The starting design was a 75-residue helical minibinder that lay with its first helix across the target, a MOSC domain-containing protein from Actinomycetota. All structures and binding effects described here were computed, so experiments might show something different.

Target: MAYLLKIWTKSGRKNHMDSHESIESITGKGLAGCVGGKSKNRQITVLSLKAWSEAQEEIGQQLGPVNRRANFLVDDIDLANSKGKILLVGDLKIEITGETKPCAQMDKLHQGLREALKPHWRGGVTGKILNSCCVTVGDQVNIFD

Starting binder: QKLFANYSNYSEDKLEAVRDDFENMYYQLLDYLGEVDVDEFVSDVKDYDSFKGFTEDEIKDMAEEFIEAAKKENQ

Predicted structure:
């Protein structure tokens, strides 16, 4: 059984992710109060803790998953090849729109991290917010066709 | 709205894949750096499968068009 472990947003132009216990989603937009560039197909990003941890293990590191700067951290759920599927987080429906392909900034955190994030969509997924509701850390996560 | 009009010789599916990868990489770089440098942007995307069959000059040309459109949408 998979659960929502962390909720993060960007609240300013620089840098640090704000952590939340709960947050409102906004249909077609993203998470309430999250600033920064969004697009129709990239309203939210989701990272698997298992996938992140596998990448860390390959490079011999334990960098925290907040460094990926995703909005949601979910536990043991398989996000690979999930484009078009629905990720359900509590009452929130997210259409998965593709892989969050890693960029060279990951290697600035640690050399080799970018390549370690490429397999199996370890870098996470992008998505569209399909409904407005409240999500809370600990909400159950499921993935459907 | 309609990007890459000068590349209509490529299939719509091919251009959509390019657009999706540009979008994904643009917003990651913007998030990490606060701005997007076109040369870094091209360097980050050019080796992904969506860009096979394009020259680096074509990739840079499309990247510049994408960046300009994305800036307008974020105003």
């Amino acid at each position: 059984m998979a659960y929502l472990l962390k909720i993060w947003t960007k609240s300013g132009r620089k840098n640090h992710m704000d952590s939340h216990e709960s947050i409102e989603s906004i249909t077609g937009k993203g998470l309430a109060g999250c600033v920064g560039g969004k697009s129709k197909n990239r309203q939210i990003t989701v990272l698997s803790l298992k996938a992140w941890s596998e990448a860390q293990e390959e490079i011999g590191q334990q960098l925290g998953p907040v460094n990926r700067r995703a909005n949601f951290l979910v536990d043991d759920i398989d996000l690979a090849n999930s484009k078009g599927k629905i990720l359900l987080v509590g009452d929130l429906k997210i259409e998965i729109t593709g892989e969050t392909k890693p960029c060279a900034q990951m290697d600035k955190l640690h050399q080799g991290l970018r390549e370690a994030l490429k397999p199996h969509w370890r870098g996470g997924v992008t998505g569209k917010i399909l409904n407005s509701c409240c999500v809370t850390v600990g909400d159950q996560v499921n993935i459907f066709d | 709205q309609k990007l890459f009009a000068n590349y209509s010789n490529y299939s719509e599916d091919k251009l959509e894949a390019v657009r999706d990868d540009f979008e994904n990489m643009y917003y990651q770089l913007l998030d990490y750096l606060g701005e997007v440098d076109v040369d870094e942007f091209v360097s980050d995307v050019k080796d992904y499968d969506s860009f096979k069959g394009f020259t680096e000059d074509e990739i840079k040309d499309m990247a510049e068009e994408f960046i300009e459109a994305a800036k307008k949408e974020n105003q």

The middle of binder helix 1 rested on the target loop from Thr100 to Cys103, while helix 2 and a nearby loop reached target Ala104, Gln105, Arg114 and Lys118. Each round made swaps in the template, meaning the best design up to that point.

Round 1 made D21L/Y48F/S50A. Binder Asp21 had a salt bridge to target Lys101, which Ser50 grazed, and Tyr48 lay against target Lys101 and Lys118 while hydrogen bonding to the Pro102 backbone. The resulting binder was predicted to be looser than the template. Leu21 and Phe48 still touched Lys101, but the salt bridge and hydrogen bond were gone, which may explain the loss.

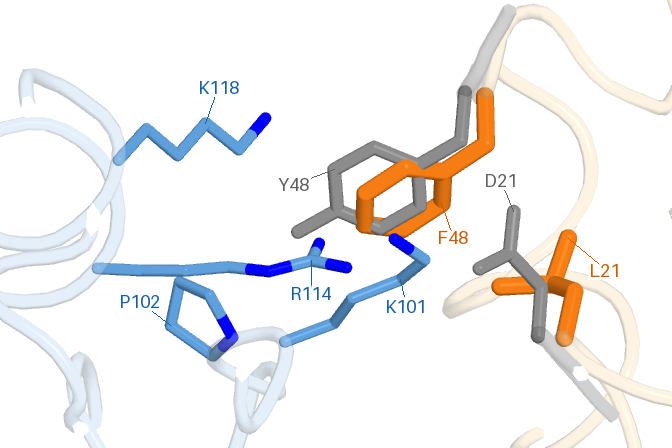
Y48F and D21L by target Lys101, Pro102 and Lys118, with old side chains gray, new ones orange and target residues blue. Dashes in these pictures mark polar contacts in a single prediction; the text follows the consensus of the predictions, so the two can differ.

Round 2 tried D21Y/D31W/D44Y. Binder Asp21 had paired with target Lys101, Asp31 with Lys10 and Arg69, and Asp44 with Arg114. This variant was modelled as binding far less tightly than the template. It could not be placed reliably, plausibly because bulky rings had replaced charges that matched a basic surface.

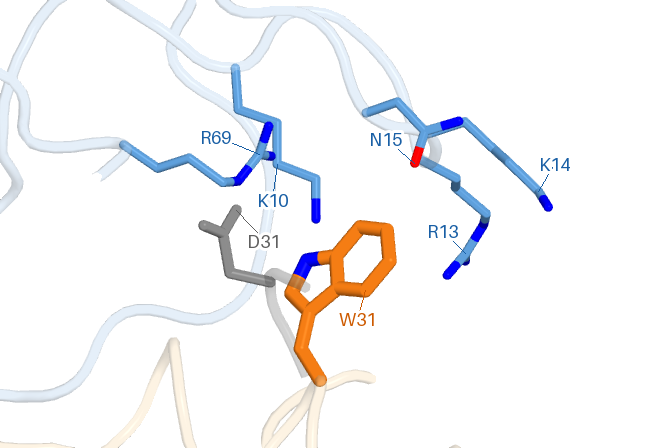
D31W, laid onto the earlier pose, near target Lys10 and Arg69.

Round 3 introduced Q28R/L30V/E40D. Binder Gln28 had hydrogen bonded to target Arg68 and the Lys101 backbone, Leu30 had skimmed Gly37, and Glu40 had bonded to Gln105. The prediction read as a large loss in affinity. No dependable pose emerged. An arginine beside target Arg68 might be repelled, though that swap was never tested alone.

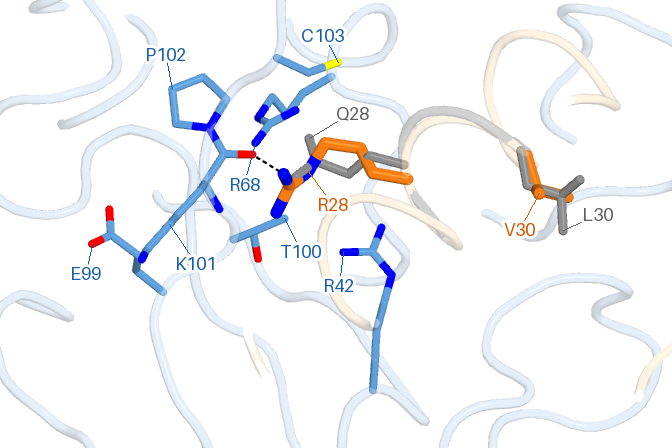
Q28R and L30V near target Arg42, Arg68 and Lys101.

Round 4 made E23A/Y27S/Y32Q. Binder Glu23 had bonded to target Ser39, and Tyr27 had covered Gly37 to Ser39 and Arg42. Binder Tyr32 had bonded to the target backbone at Asn67 and Arg68 and lain against Arg69, Cys103, Gln105 and Met106. The expected effect was severe impairment. The binder's position became uncertain, perhaps because both broad aromatic contacts had been removed.

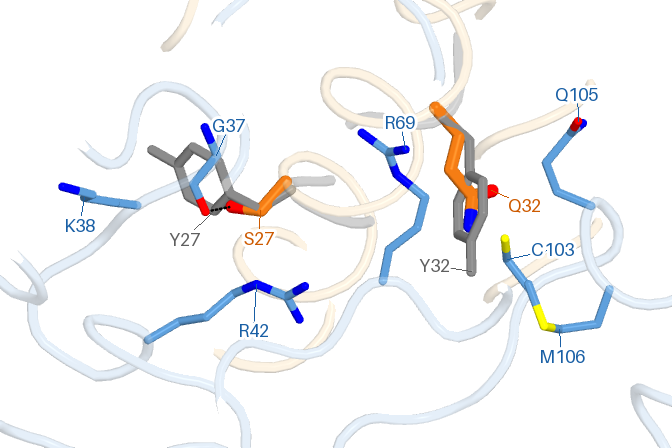
Y32Q and Y27S with target Lys38, Arg42, Arg69 and Gln105.

Round 5 tested D21N/Y27R/Y32K, replacing the binder's acid at target Lys101 and its tyrosines at target Arg42 and Arg69. With these swaps, predicted binding weakened sharply. There was no trustworthy pose to inspect, but adding positive charge opposite lysines and arginines was a likely liability.

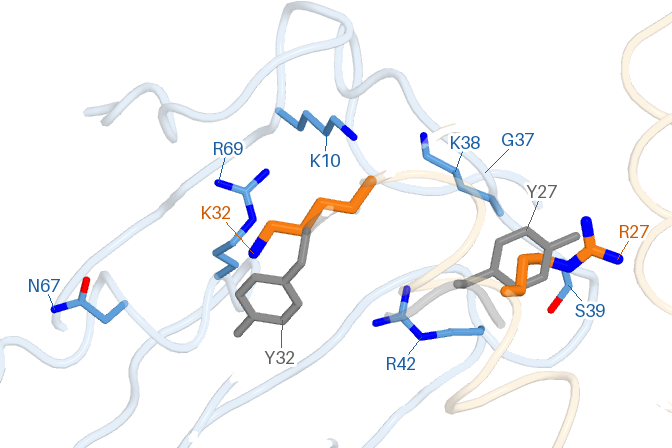
Y32K and Y27R, laid onto the earlier pose, near target Lys10, Lys38, Arg42 and Arg69.

Round 6 evaluated N24Q/M25F/Y32E. Binder Asn24 had met target Thr100 and the Lys101 backbone, Met25 had touched Cys103, and Tyr32 had spanned Arg69 and Met106. The result was computed to be a much looser binder. Gln24 and Phe25 kept and extended their contacts, and Glu32 formed salt bridges to target Lys10 and Arg69. These may not have repaid the lost tyrosine packing, and binder Gln28 also lost its bond to Arg68.

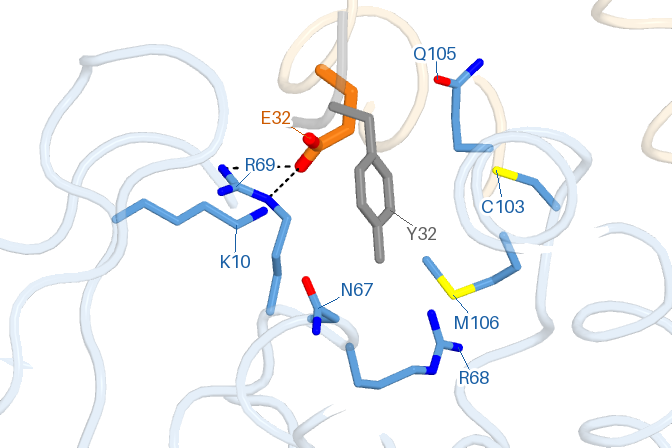
Y32E among target Lys10, Arg69, Gln105 and Met106.

Round 7 made D31W alone, where the binder's aspartate had salt bridges to target Lys10 and Arg69. The variant was predicted to bind less tightly than the template. Trp31 stayed against both and spread onto target Met17, Cys34, Gly36 and Gly37. Charge pairing here appeared to be worth more than the extra surface covered.

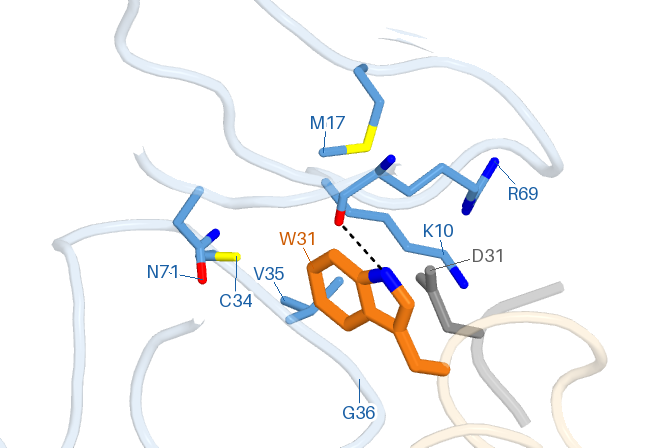
D31W with target Lys10, Met17, Cys34 and Arg69.

Round 8 tried D20S/Y27E/Q28N. Binder Asp20 had paired with target Lys83, Tyr27 had covered the Gly37 to Ser39 stretch, and Gln28 had reached Arg68. The model pointed to an impairment. Ser20 had no lasting contact, Glu27 bonded to the target Lys38 backbone but covered less, and Asn28 bonded to Arg42 in place of Arg68. Any of these changes could have contributed, and the starting design remained the template.

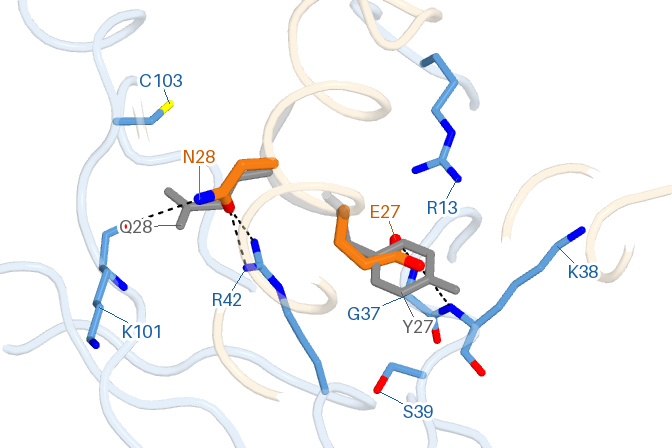
Y27E and Q28N near target Lys38, Arg42 and Lys101.

Round 9 introduced E23D/N24H/L30I. Binder Glu23 had bonded to target Ser39, Asn24 had met Thr100 and the Lys101 backbone, and Leu30 had only brushed Gly37. With these swaps, predicted binding improved, and the variant became the template. Asp23 kept the Ser39 bond and Ile30 made no regular contact. His24 kept the backbone bond, added one to target Arg42, and lay against Arg42, Thr100 and Lys101. Its bridging of two target loops was a plausible cause, though it was not tested separately. Binder Asp20 now bonded to target Asn41.

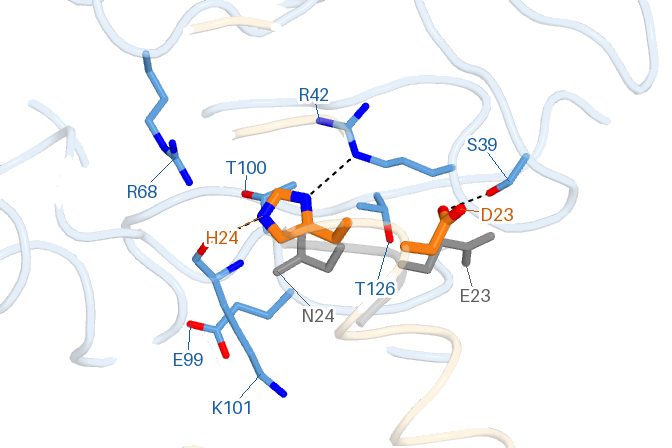
N24H and E23D with target Ser39, Arg42, Thr100 and Lys101.

Round 10 made E16N/Y32Q/N74T. Binder Glu16 had grazed target Asn41, Asn74 had no stable partner, and Tyr32 had bonded to the target Asn67 backbone and touched Arg69, Gln105 and Met106. The resulting binder was predicted to be far looser than the template. Of the new residues, only Gln32 held a contact, with Gln105. The salt bridges from binder Asp31 to Arg69 and Asp44 to Arg114 disappeared, although others formed, suggesting that the interface had shifted.

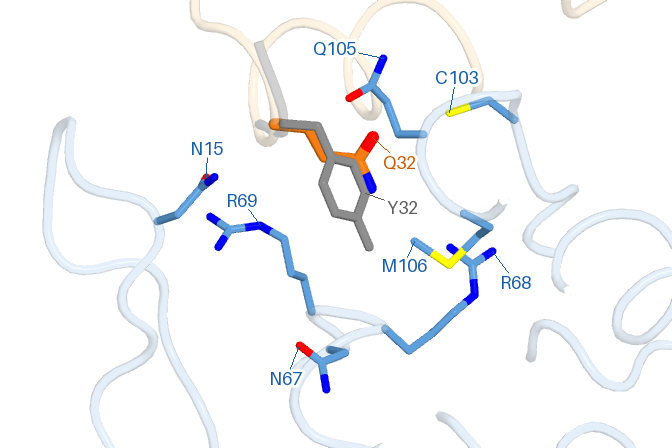
Y32Q beside target Asn67, Arg69, Gln105 and Met106.

Round 11 tested D44G in binder helix 2. Asp44 had touched target Cys103, bonded to the Ala104 backbone, and held Arg114 through both a salt bridge and its own backbone. This variant was modelled as binding much less tightly. It had no well-defined placement. Glycine probably removed an anchor, and its flexibility may also have loosened the helix.

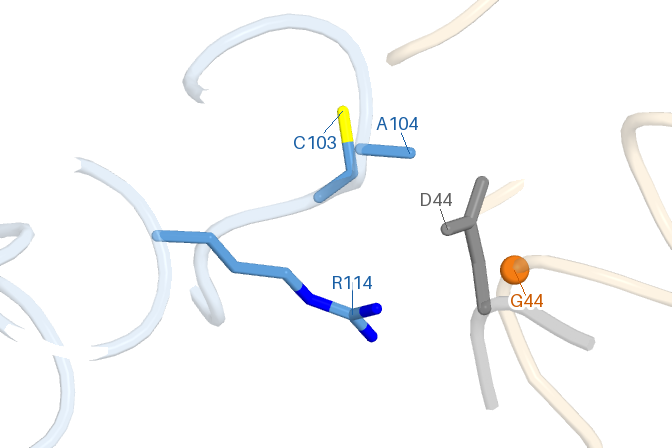
D44G with target Cys103, Ala104 and Arg114.

Round 12 tried E16K/D20Y/L29Y. Binder Glu16 had skimmed target Asn41, Asp20 had bonded to it, and Leu29 had rested on Cys103. The computed reading was a large loss in affinity. Tyr20 gained packing and hydrogen bonds along target Thr97 to Glu99 and at Thr126, Tyr29 stayed on Cys103, and Lys16 found no partner. Binder Asp31 exchanged target Arg69 for Arg42, but the contacts did not clearly explain so large a drop.

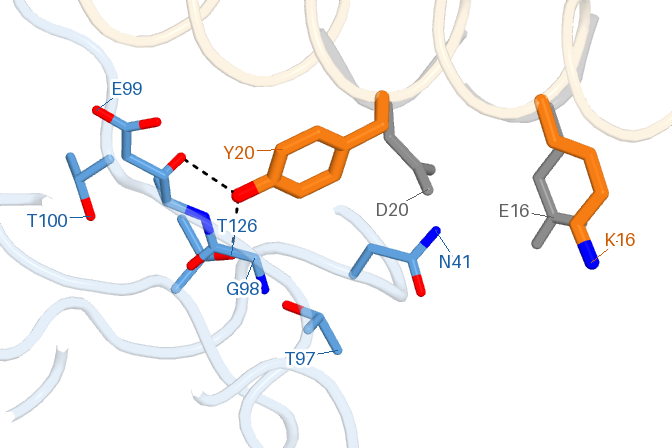
D20Y and E16K near target Asn41, Gly98, Glu99 and Thr126.

Round 13 made R19M/L29A/G34P. Binder Arg19 had no regular contact, Leu29 had touched target Cys103, and Gly34 had brushed Arg13. The predicted effect was a major impairment. Ala29 only grazed target Gln105, Met19 and Pro34 held no contacts, and binder His24 lost its hold on Thr100 and Lys101. Either the smaller side chain or the proline's stiffening of the loop might have changed how helix 1 sat.

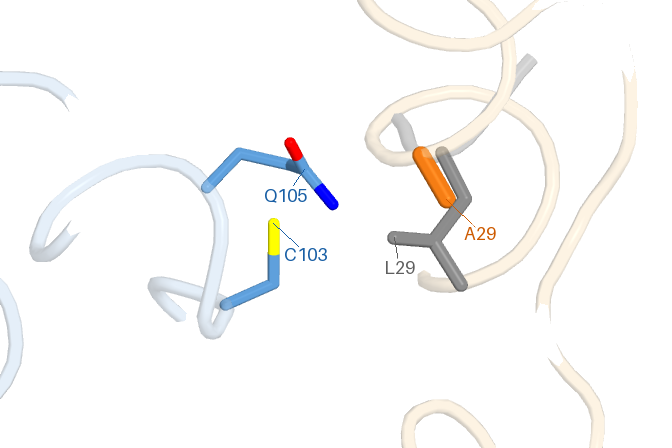
L29A beside target Cys103 and Gln105.

Round 14 introduced D20H, where the binder's aspartate had bonded to target Asn41. With this swap, modelled binding improved, and it was carried into the template. His20 lay against target Gly98 and Thr126 and bonded to the Glu99 backbone, so a compact polar ring seemed to suit these strands. Tyrosine had reached the same patch in round 12, but its accompanying swaps obscured its own effect.

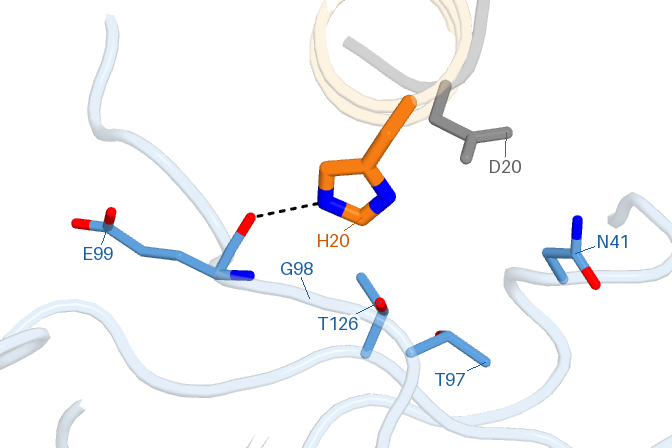
D20H with target Asn41, Gly98, Glu99 and Thr126.

Round 15 evaluated Y32L/E40T/S50E. Binder Tyr32 had engaged target Asn67, Arg69, Gln105 and Met106, Glu40 had bonded to Gln105, and Ser50 had just reached Lys101. The result was predicted to be a tighter binder and became the template. Leu32 touched only Gln105, Thr40 had no lasting contact, and Glu50 formed a salt bridge to target Lys101. That added charge pair may have driven the gain, with leucine preserving enough nonpolar packing, but the three effects were not separated.

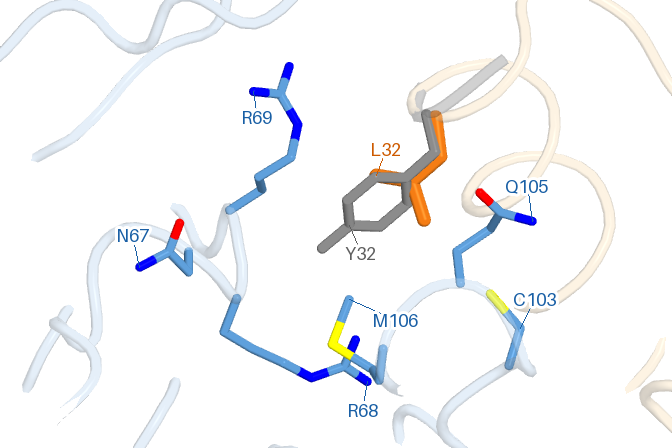
Y32L among target Asn67, Arg69, Gln105 and Met106.

Round 16 tested D21Y. Binder Asp21 had lain against target Lys101 and formed a salt bridge with it. The variant was predicted to bind far less tightly than the template. Tyr21 kept the packing without the charge pair, and a new bridge from binder Asp47 to target Arg114 evidently did not compensate. The acid at 21 seemed to matter even with Glu50 present.

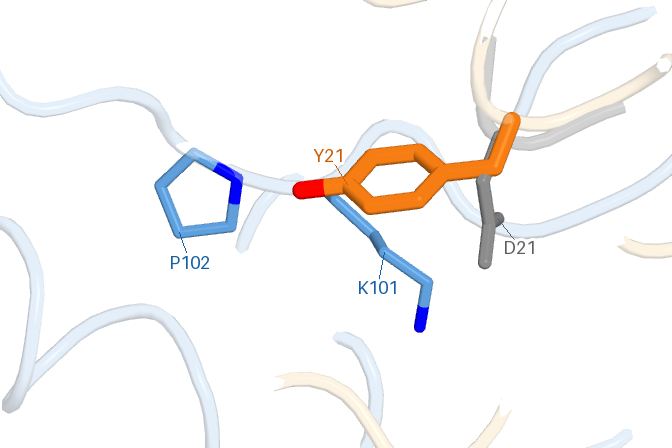
D21Y next to target Lys101 and Pro102.

The best design overall came from round 15 and carried D20H/E23D/N24H/L30I/Y32L/E40T/S50E. It was predicted to bind far better than the starting design, with a confidently modelled interface.

Final binder: QKLFANYSNYSEDKLEAVRHDFDHMYYQLIDLLGEVDVDTFVSDVKDYDEFKGFTEDEIKDMAEEFIEAAKKENQ

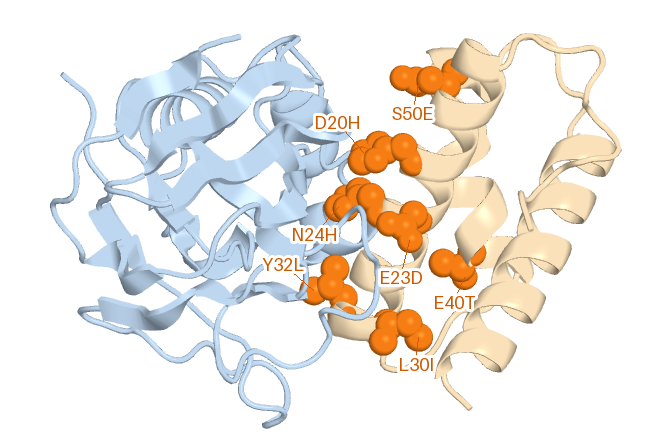
The whole final complex, with the target pale blue, the binder pale orange and side chains that differ from the start as orange spheres.

The predictions favored a binder that met this target's basic residues with acids. Single swaps gave the firmest support to binder Asp21 at target Lys101, Asp31 at Lys10 and Arg69, and Asp44 at Arg114, with Glu50 a plausible addition at Lys101. They also favored histidine at binder position 20 and, less certainly, at 24, where a small ring could both pack and bond to the target backbone.

Evidence from combined swaps suggested keeping binder Tyr27 over target Lys38 and Ser39, Gln28 and Tyr48 bonded to the backbone of Lys101 and Pro102, and nonpolar Met25 and Leu29 on Cys103. Binder position 32 accepted tyrosine or leucine, whereas every variant with glutamine, glutamate or lysine there fared much worse. The predictions argued against adding positive charge opposite the basic loops, and against trading the acids at 21, 31 or 44 for aromatic bulk or glycine, even when the replacement touched more of the target.